How does a small protein satisfy an exposed strand, with its backbone hydrogen-bonding groups, while also covering a neighbouring helix where greasy and polar side chains sit together? That was the problem posed by this site on an archaeal Lrp/AsnC family transcriptional regulator.

Our target had this sequence: MINGLSSRWFEGIFIETAFVLIKALPMKERDVYASLLQMESVVETHSVYGEYDLVARVDFEDSRAMTRFLIEEMRAIPGVLKTETLVSAEV

The starting design was this minibinder of 90 residues: MKYIMKMIVYLLDDDGNITDTLIILIDENLTMRIYDENGEFLAVEKLENLDTGTALEKMLKVYEKVLKKRGKNPKKGKHYKFKVYINLFN

Predicted starting complex, target first:
Amino acid sequence: MINGLSSRWFEGIFIETAFVLIKALPMKERDVYASLLQMESVVETHSVYGEYDLVARVDFEDSRAMTRFLIEEMRAIPGVLKTETLVSAEV
Amino acid sequence: MKYIMKMIVYLLDDDGNITDTLIILIDENLTMRIYDENGEFLAVEKLENLDTGTALEKMLKVYEKVLKKRGKNPKKGKHYKFKVYINLFN
């Protein structure tokens, strides 16, 4: 339920967990990792091989919180080059 | 005009198979453009706030209209399952 409004208008989407793939700038991988560990919504952070450097599992109360995290918090981390986020949702 | 968010939405059936794909592009003015998997334009919507849940809800209404035009019924039970890939433009 979002903000106590009628759940009927926002019932379509329940997003509680996202997996964020993060590519860091060269030599910033550890700094980005450390930044992710300080963030309250980030439950897990792992180093990975391939196109991306890190994967973070992030929990949210609702879709607005998720959007705020992606736009405001993730993009504010120094050293983040790009991200891709995977969510599963139900309507 | 500058895009700020792209969402690739994979609609799933009860078995987890992808049944449809929709693409959402949101620009800096919060104008949301919706495309099908072939890149054909389906609709344009305005968002009051940048909110992925709201974007998905508006996309679903567009998708249901497309299904009706193609002679298909919307999914029963009003429960859609998705996988959504979200990219933010830097």
């Amino acid at each position: 339920m979002i903000n106590g409004l009628s759940s009927r208008w926002f019932e379509g989407i329940f997003i509680e967990t996202a997996f964020v793939l993060i590519k860091a700038l060269p030599m910033k991988e550890r700094d980005v990792y450390a930044s992710l560990l300080q963030m309250e919504s980030v439950v897990e952070t792992h180093s990975v091989y391939g196109e991306y450097d890190l994967v973070a599992r992030v929990d949210f109360e609702d879709s607005r919180a998720m959007t705020r995290f992606l736009i405001e918090e993730m993009r504010a981390i120094p050293g983040v080059l790009k991200t891709e986020t995977l969510v599963s949702a139900e309507v | 005009m500058k895009y700020i968010m792209k969402m690739i939405v994979y609609l799933l059936d009860d078995d987890g198979n992808i049944t449809d794909t929709l693409i959402i592009l949101i620009d800096e003015n919060l104008t949301m453009r919706i495309y099908d998997e072939n890149g054909e334009f389906l609709a344009v919507e305005k968002l009051e706030n940048l909110d992925t849940g709201t974007a998905l809800e508006k996309m679903l209404k567009v998708y249901e209209k497309v299904l009706k035009k193609r002679g298909k019924n919307p999914k029963k039970g009003k429960h859609y399952k998705f996988k959504v890939y979200i990219n933010l433009f830097n």

However plausible they sound, all the structures and binding effects here were computed, and none was measured.

We began with L50R. In a binder loop, Leu50 rested against Thr67 and Ile71 on the target's helix. Under L50R, the predicted affinity moved downward. The mutant could not be placed reliably on the target, perhaps because a charged side chain suited that largely nonpolar patch poorly.

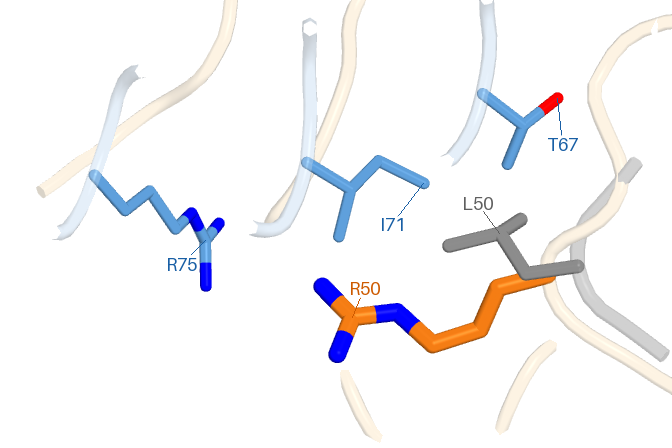
Here is L50R, with the old side chain gray, the new one orange, and the target's Thr67, Ile71 and Arg75 blue. Dashes in these pictures mark polar contacts in a single prediction; the text follows the consensus of the predictions, so the two can differ.

Back on the starting design, E57R came paired with N90L. Glu57, in the binder's first helix, had no steady partner, while its terminal Asn90 grazed the target's Arg75 and Leu81. Checked in silico, the pair looked like a downgrade. No dependable complex emerged, and either mutation could have been responsible.

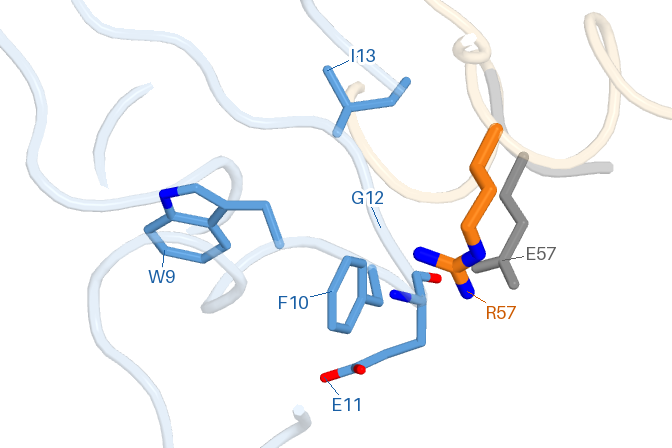
This is E57R beside target residues Trp9 through Ile13.

Then E57K changed the same unengaged glutamate alone. It had essentially no effect on predicted binding. The lysine reached the target's Ile13, but that contact apparently added little, so the starting design stayed.

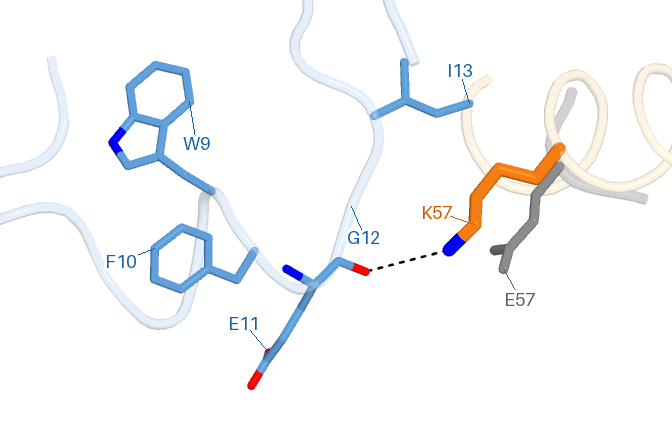
E57K appears with the target stretch from Trp9 to Ile13.

F82M took us to the binder's fifth strand, where Phe82 touched the target's Ile13 and Ala89 and shared a backbone hydrogen bond with the latter. What F82M did to modelled binding was strengthen it greatly, making this the best design so far. Methionine kept both interactions with Ala89 and touched Val91 instead of Ile13. Elsewhere, the binder's Asn87 gained a hydrogen bond to the backbone of target Thr83 and contact with Glu84, while binder Leu56 and Tyr80 lost their packing against Ile13 and Val91, respectively. A flexible side chain may have let the paired strands settle together better.

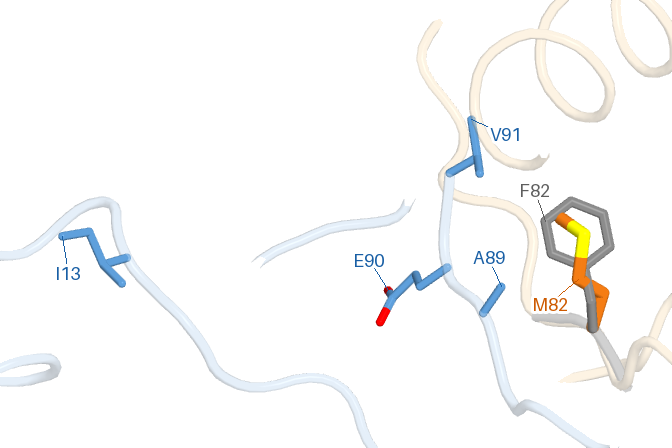
F82M is shown among the target's Ile13, Ala89, Glu90 and Val91.

With Met82 carried forward, L50S shortened the leucine lying on target Thr67 and Ile71. This mutant was predicted to underperform the best design so far by a wide margin. Serine only brushed those residues, and a new hydrogen bond from binder Asp51 to the backbone of target Arg64 seemingly could not repay the lost packing.

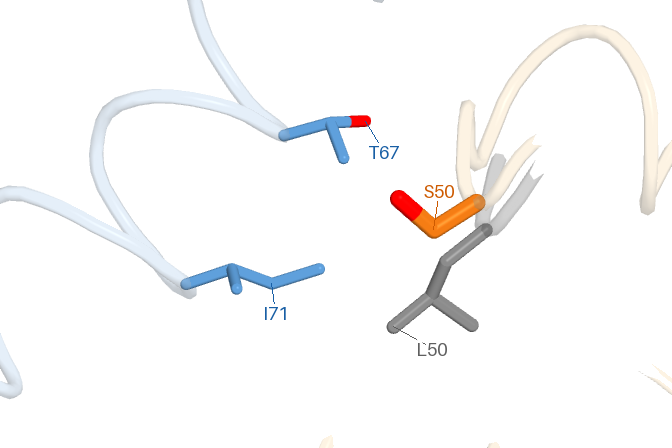
Here is L50S opposite the target's Thr67 and Ile71.

Next came G53H with M82W. Gly53, in the binder's first helix, hydrogen-bonded through its backbone to target Ser63, and Met82 lay against target Ala89 and Val91. Under these mutations, computed affinity fell steeply. There was no trustworthy bound arrangement. Both added bulk, so crowding at either position was a plausible cause.

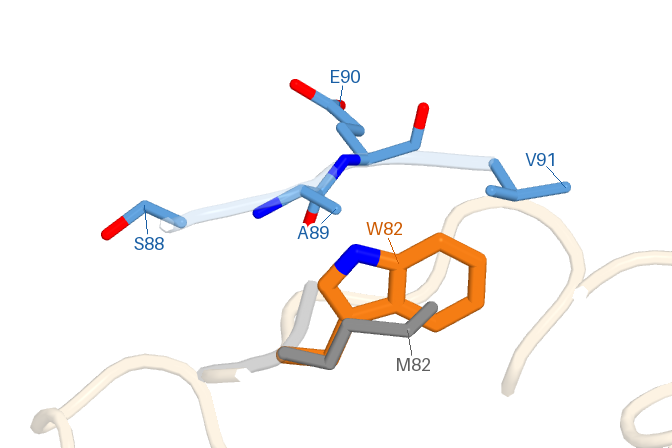
M82W is laid onto the earlier design's pose, beside target residues Ser88 through Val91.

L50Q returned to the leucine covering target Thr67 and Ile71. In silico, it looked like a major downgrade. Glutamine held on to Ile71 alone, while binder Asn87 lost its bond to target Thr83 and binder Leu88 lost contact with target Arg75. Similar size, it seemed, was no substitute for leucine's hydrophobic surface.

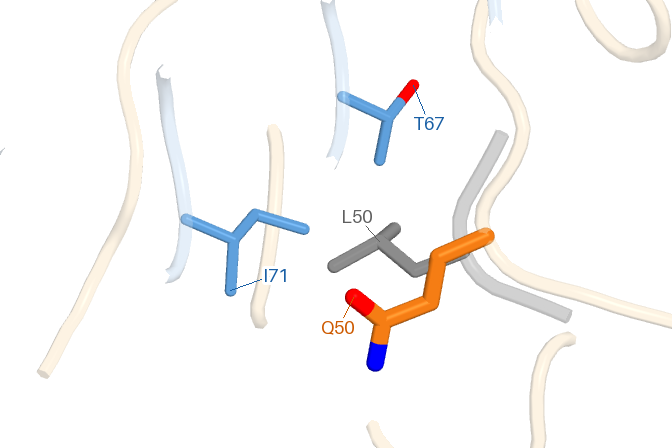
This view has L50Q with the target's Thr67 and Ile71.

N90V altered the binder's terminal asparagine, which now only skimmed target Leu81. It sharply weakened predicted binding. The mutant found no convincing placement, and so faint an original contact did not explain why.

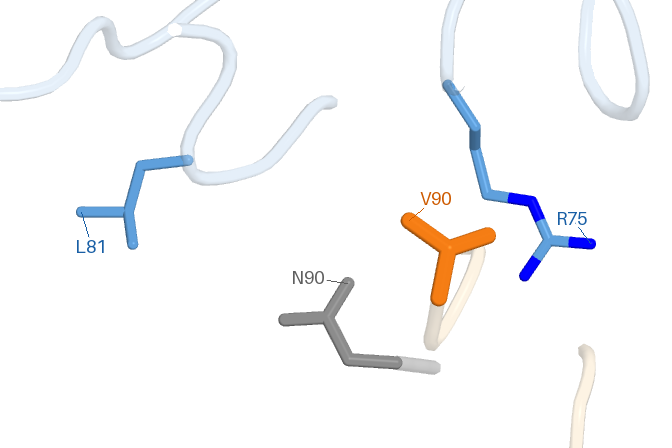
N90V is overlaid on the earlier pose, near the target's Arg75 and Leu81.

V84S fell in the binder's fifth strand, where Val84 met target Val87 through both side-chain packing and backbone hydrogen bonding. What it did to computed binding was weaken it severely. No reliable complex remained to inspect, but serine, being polar and less inclined to form strands, probably undermined both interactions.

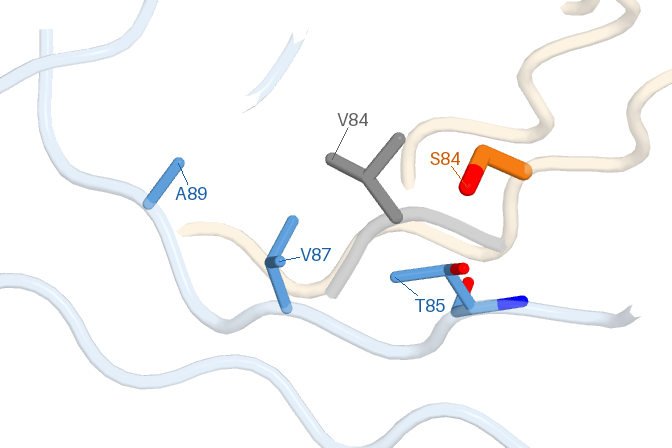
V84S is set on the earlier pose, with the target's Thr85, Val87 and Ala89.

D51K reversed the charge of a binder loop residue that hydrogen-bonded to target Ser63 and leaned on Arg64. Assessed computationally, it fell far short of the best design so far. Its position on the target was uncertain. Lysine may have both forfeited the hydrogen bond and repelled the arginine.

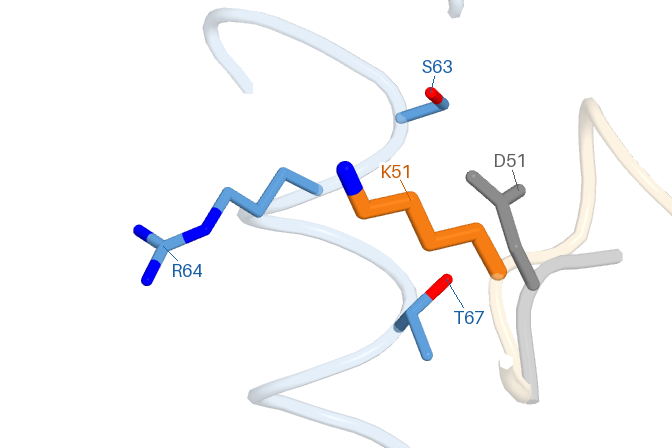
Here is D51K near the target's Ser63, Arg64 and Thr67.

In the same loop, N49D replaced an asparagine with no lasting target contact. Under N49D, predicted affinity moved upward, and the mutation joined F82M in the best design so far. Aspartate formed a salt bridge with target Arg64, a likely explanation, since it added a complementary charge with little change in shape.

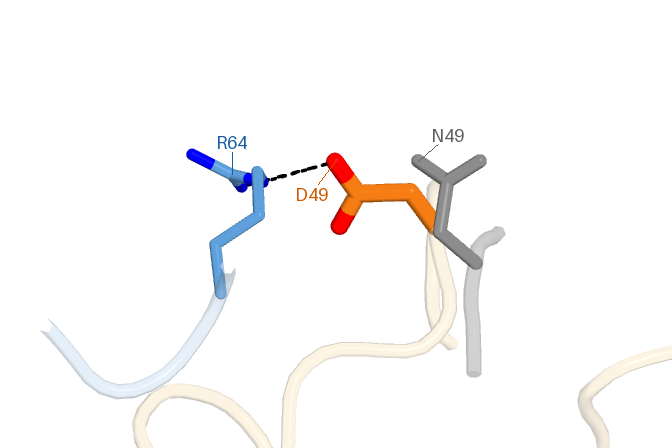
N49D is drawn with the target's Arg64.

Then E57I arrived with Y85Q. By now the binder's Glu57 touched target Ile13, while Tyr85, on the fifth strand, lay across target Glu84 and Leu86. Checked in silico, the pair looked like an upgrade, and both were kept. Ile57 only grazed target Gly12 and Ile13, whereas Gln85 preserved the tyrosine's contacts and added a hydrogen bond to Glu84. Binder Lys83 stopped packing against Leu86. The new bond may have helped, but neither mutation was tested alone.

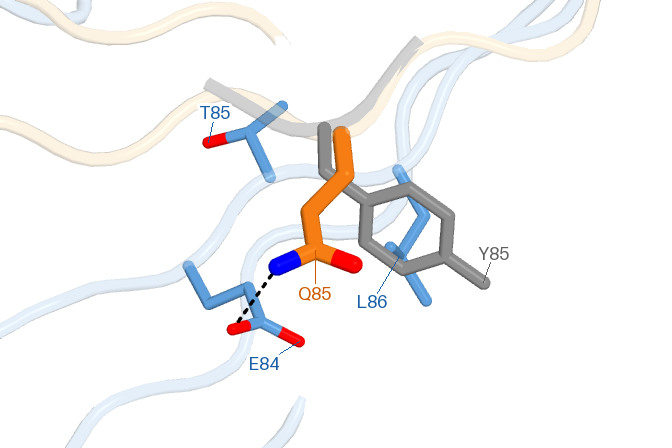
This is Y85Q across from the target's Glu84, Thr85 and Leu86.

V44E and L50A changed a valine on the binder's fourth strand, which had no steady target contact, and the leucine over target Thr67 and Ile71. Together they weakened modelled binding. Glu44 found no partner, and Ala50 scarcely reached the helix. Binder Asp51 gained a bond to the backbone of target Arg64, but binder Thr52 and Asn87 lost packing against target Thr67 and Glu84, respectively. The earlier mutants made leucine's removal the likelier cause, without clearing V44E.

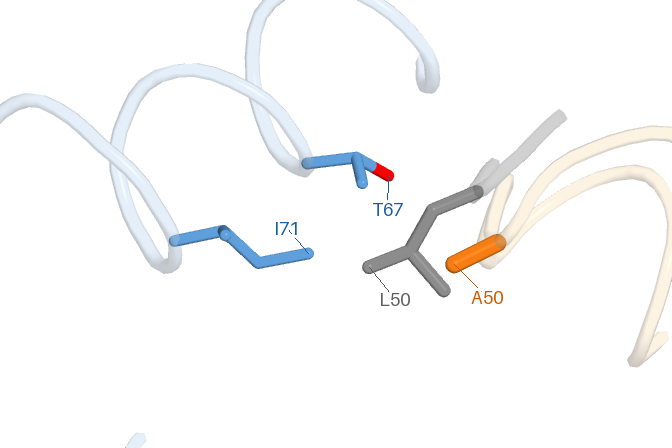
L50A appears beside the target's Thr67 and Ile71.

I86R replaced a fifth-strand isoleucine that nestled against target Leu70 and paired its backbone with Thr85. Its predicted effect on binding was to weaken it greatly. The mutant had no credible docked position, plausibly because a long, charged side chain would have been forced into a hydrophobic space.

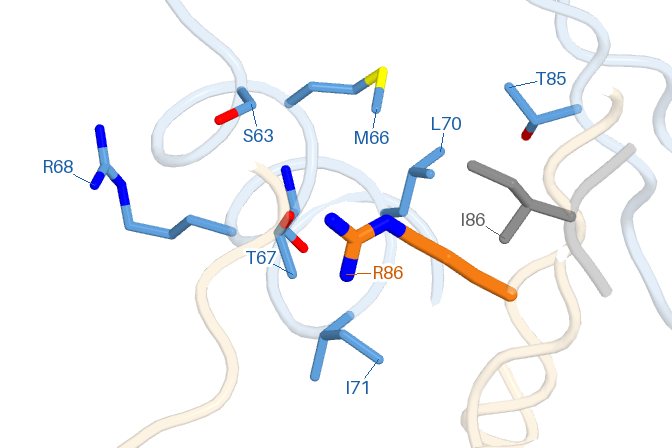
I86R is laid onto the earlier pose, amid target residues including Met66, Thr67, Leu70, Ile71 and Thr85.

On that same binder strand came K83L and Q85R. Lys83 lightly touched target Val87 and Ser88, while Gln85 hydrogen-bonded to target Glu84 and contacted Leu86. The mutant was predicted to outperform the best design so far, and it took over. Leu83 barely met Val87, but Arg85 formed a salt bridge with Glu84 while staying against Leu86. Charge pairing was an appealing explanation, although the leucine could also have contributed.

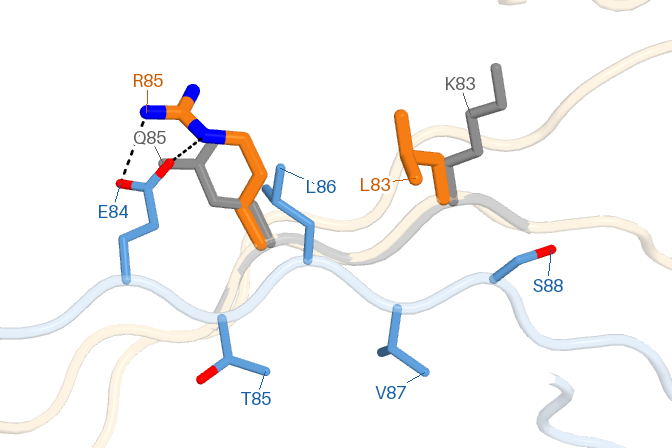
Q85R and K83L are shown along target residues Glu84 through Ser88.

L56E came with R85P. Leu56, in the binder's first helix, was again resting on target Ile13, and Arg85 engaged target Glu84 and Leu86. Under this pair, computed affinity dropped a long way. No well-defined complex resulted. Glutamate put charge at a greasy contact, while proline removed the salt bridge and tends to disrupt strands, so either might have sufficed.

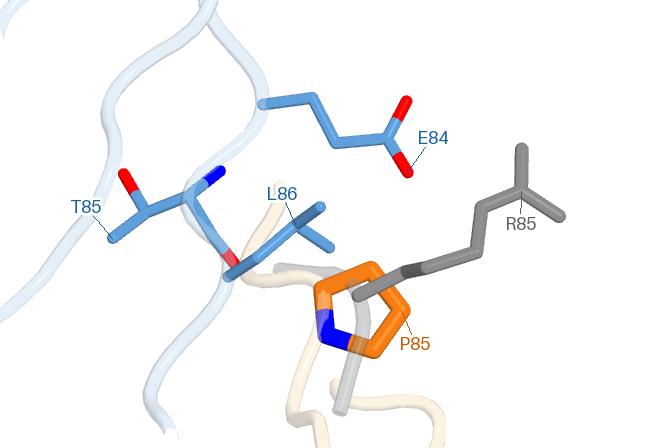
Here R85P sits by the target's Glu84, Thr85 and Leu86.

The best design overall therefore carried N49D, E57I, F82M, K83L and Y85R. It was predicted to bind far better than the start, with a confidently modelled interface.

Its sequence was: MKYIMKMIVYLLDDDGNITDTLIILIDENLTMRIYDENGEFLAVEKLEDLDTGTALIKMLKVYEKVLKKRGKNPKKGKHYKMLVRINLFN

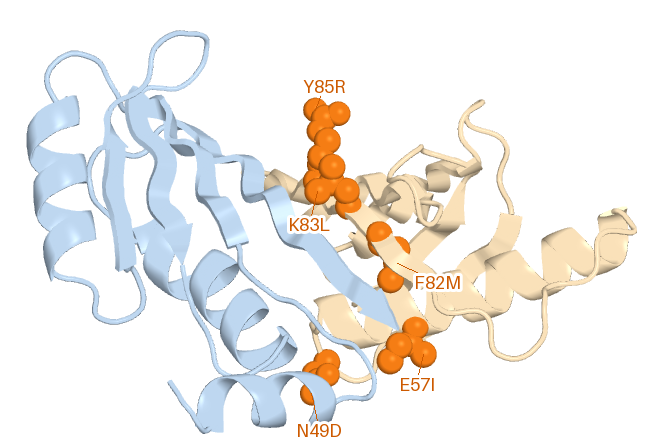
The whole final complex has the target pale blue, the binder pale orange, and side chains that differ from the start as orange spheres.

So what did this target want? The predictions favored a binder strand pairing with the target's backbone through positions 80, 82, 84 and 86. They preferred methionine to phenylalanine at 82, and branched hydrophobic residues at 84 and 86. Leu50, Thr52 and Leu88 of the binder covered the target's helix, while Leu56 and Leu60 met target Ile13 and Val91. Around that core they favored complementary charges: aspartates at 49 and 51 facing target Arg64, and probably arginine at 85 facing target Glu84.

They disfavored small, polar or charged replacements for binder Leu50, lysine at 51, serine at 84, arginine at 86 and, for unclear reasons, valine at 90. Bulk at 53 or 82, charge at 56 and proline at 85 also looked worth avoiding, though those warnings rested on paired mutations.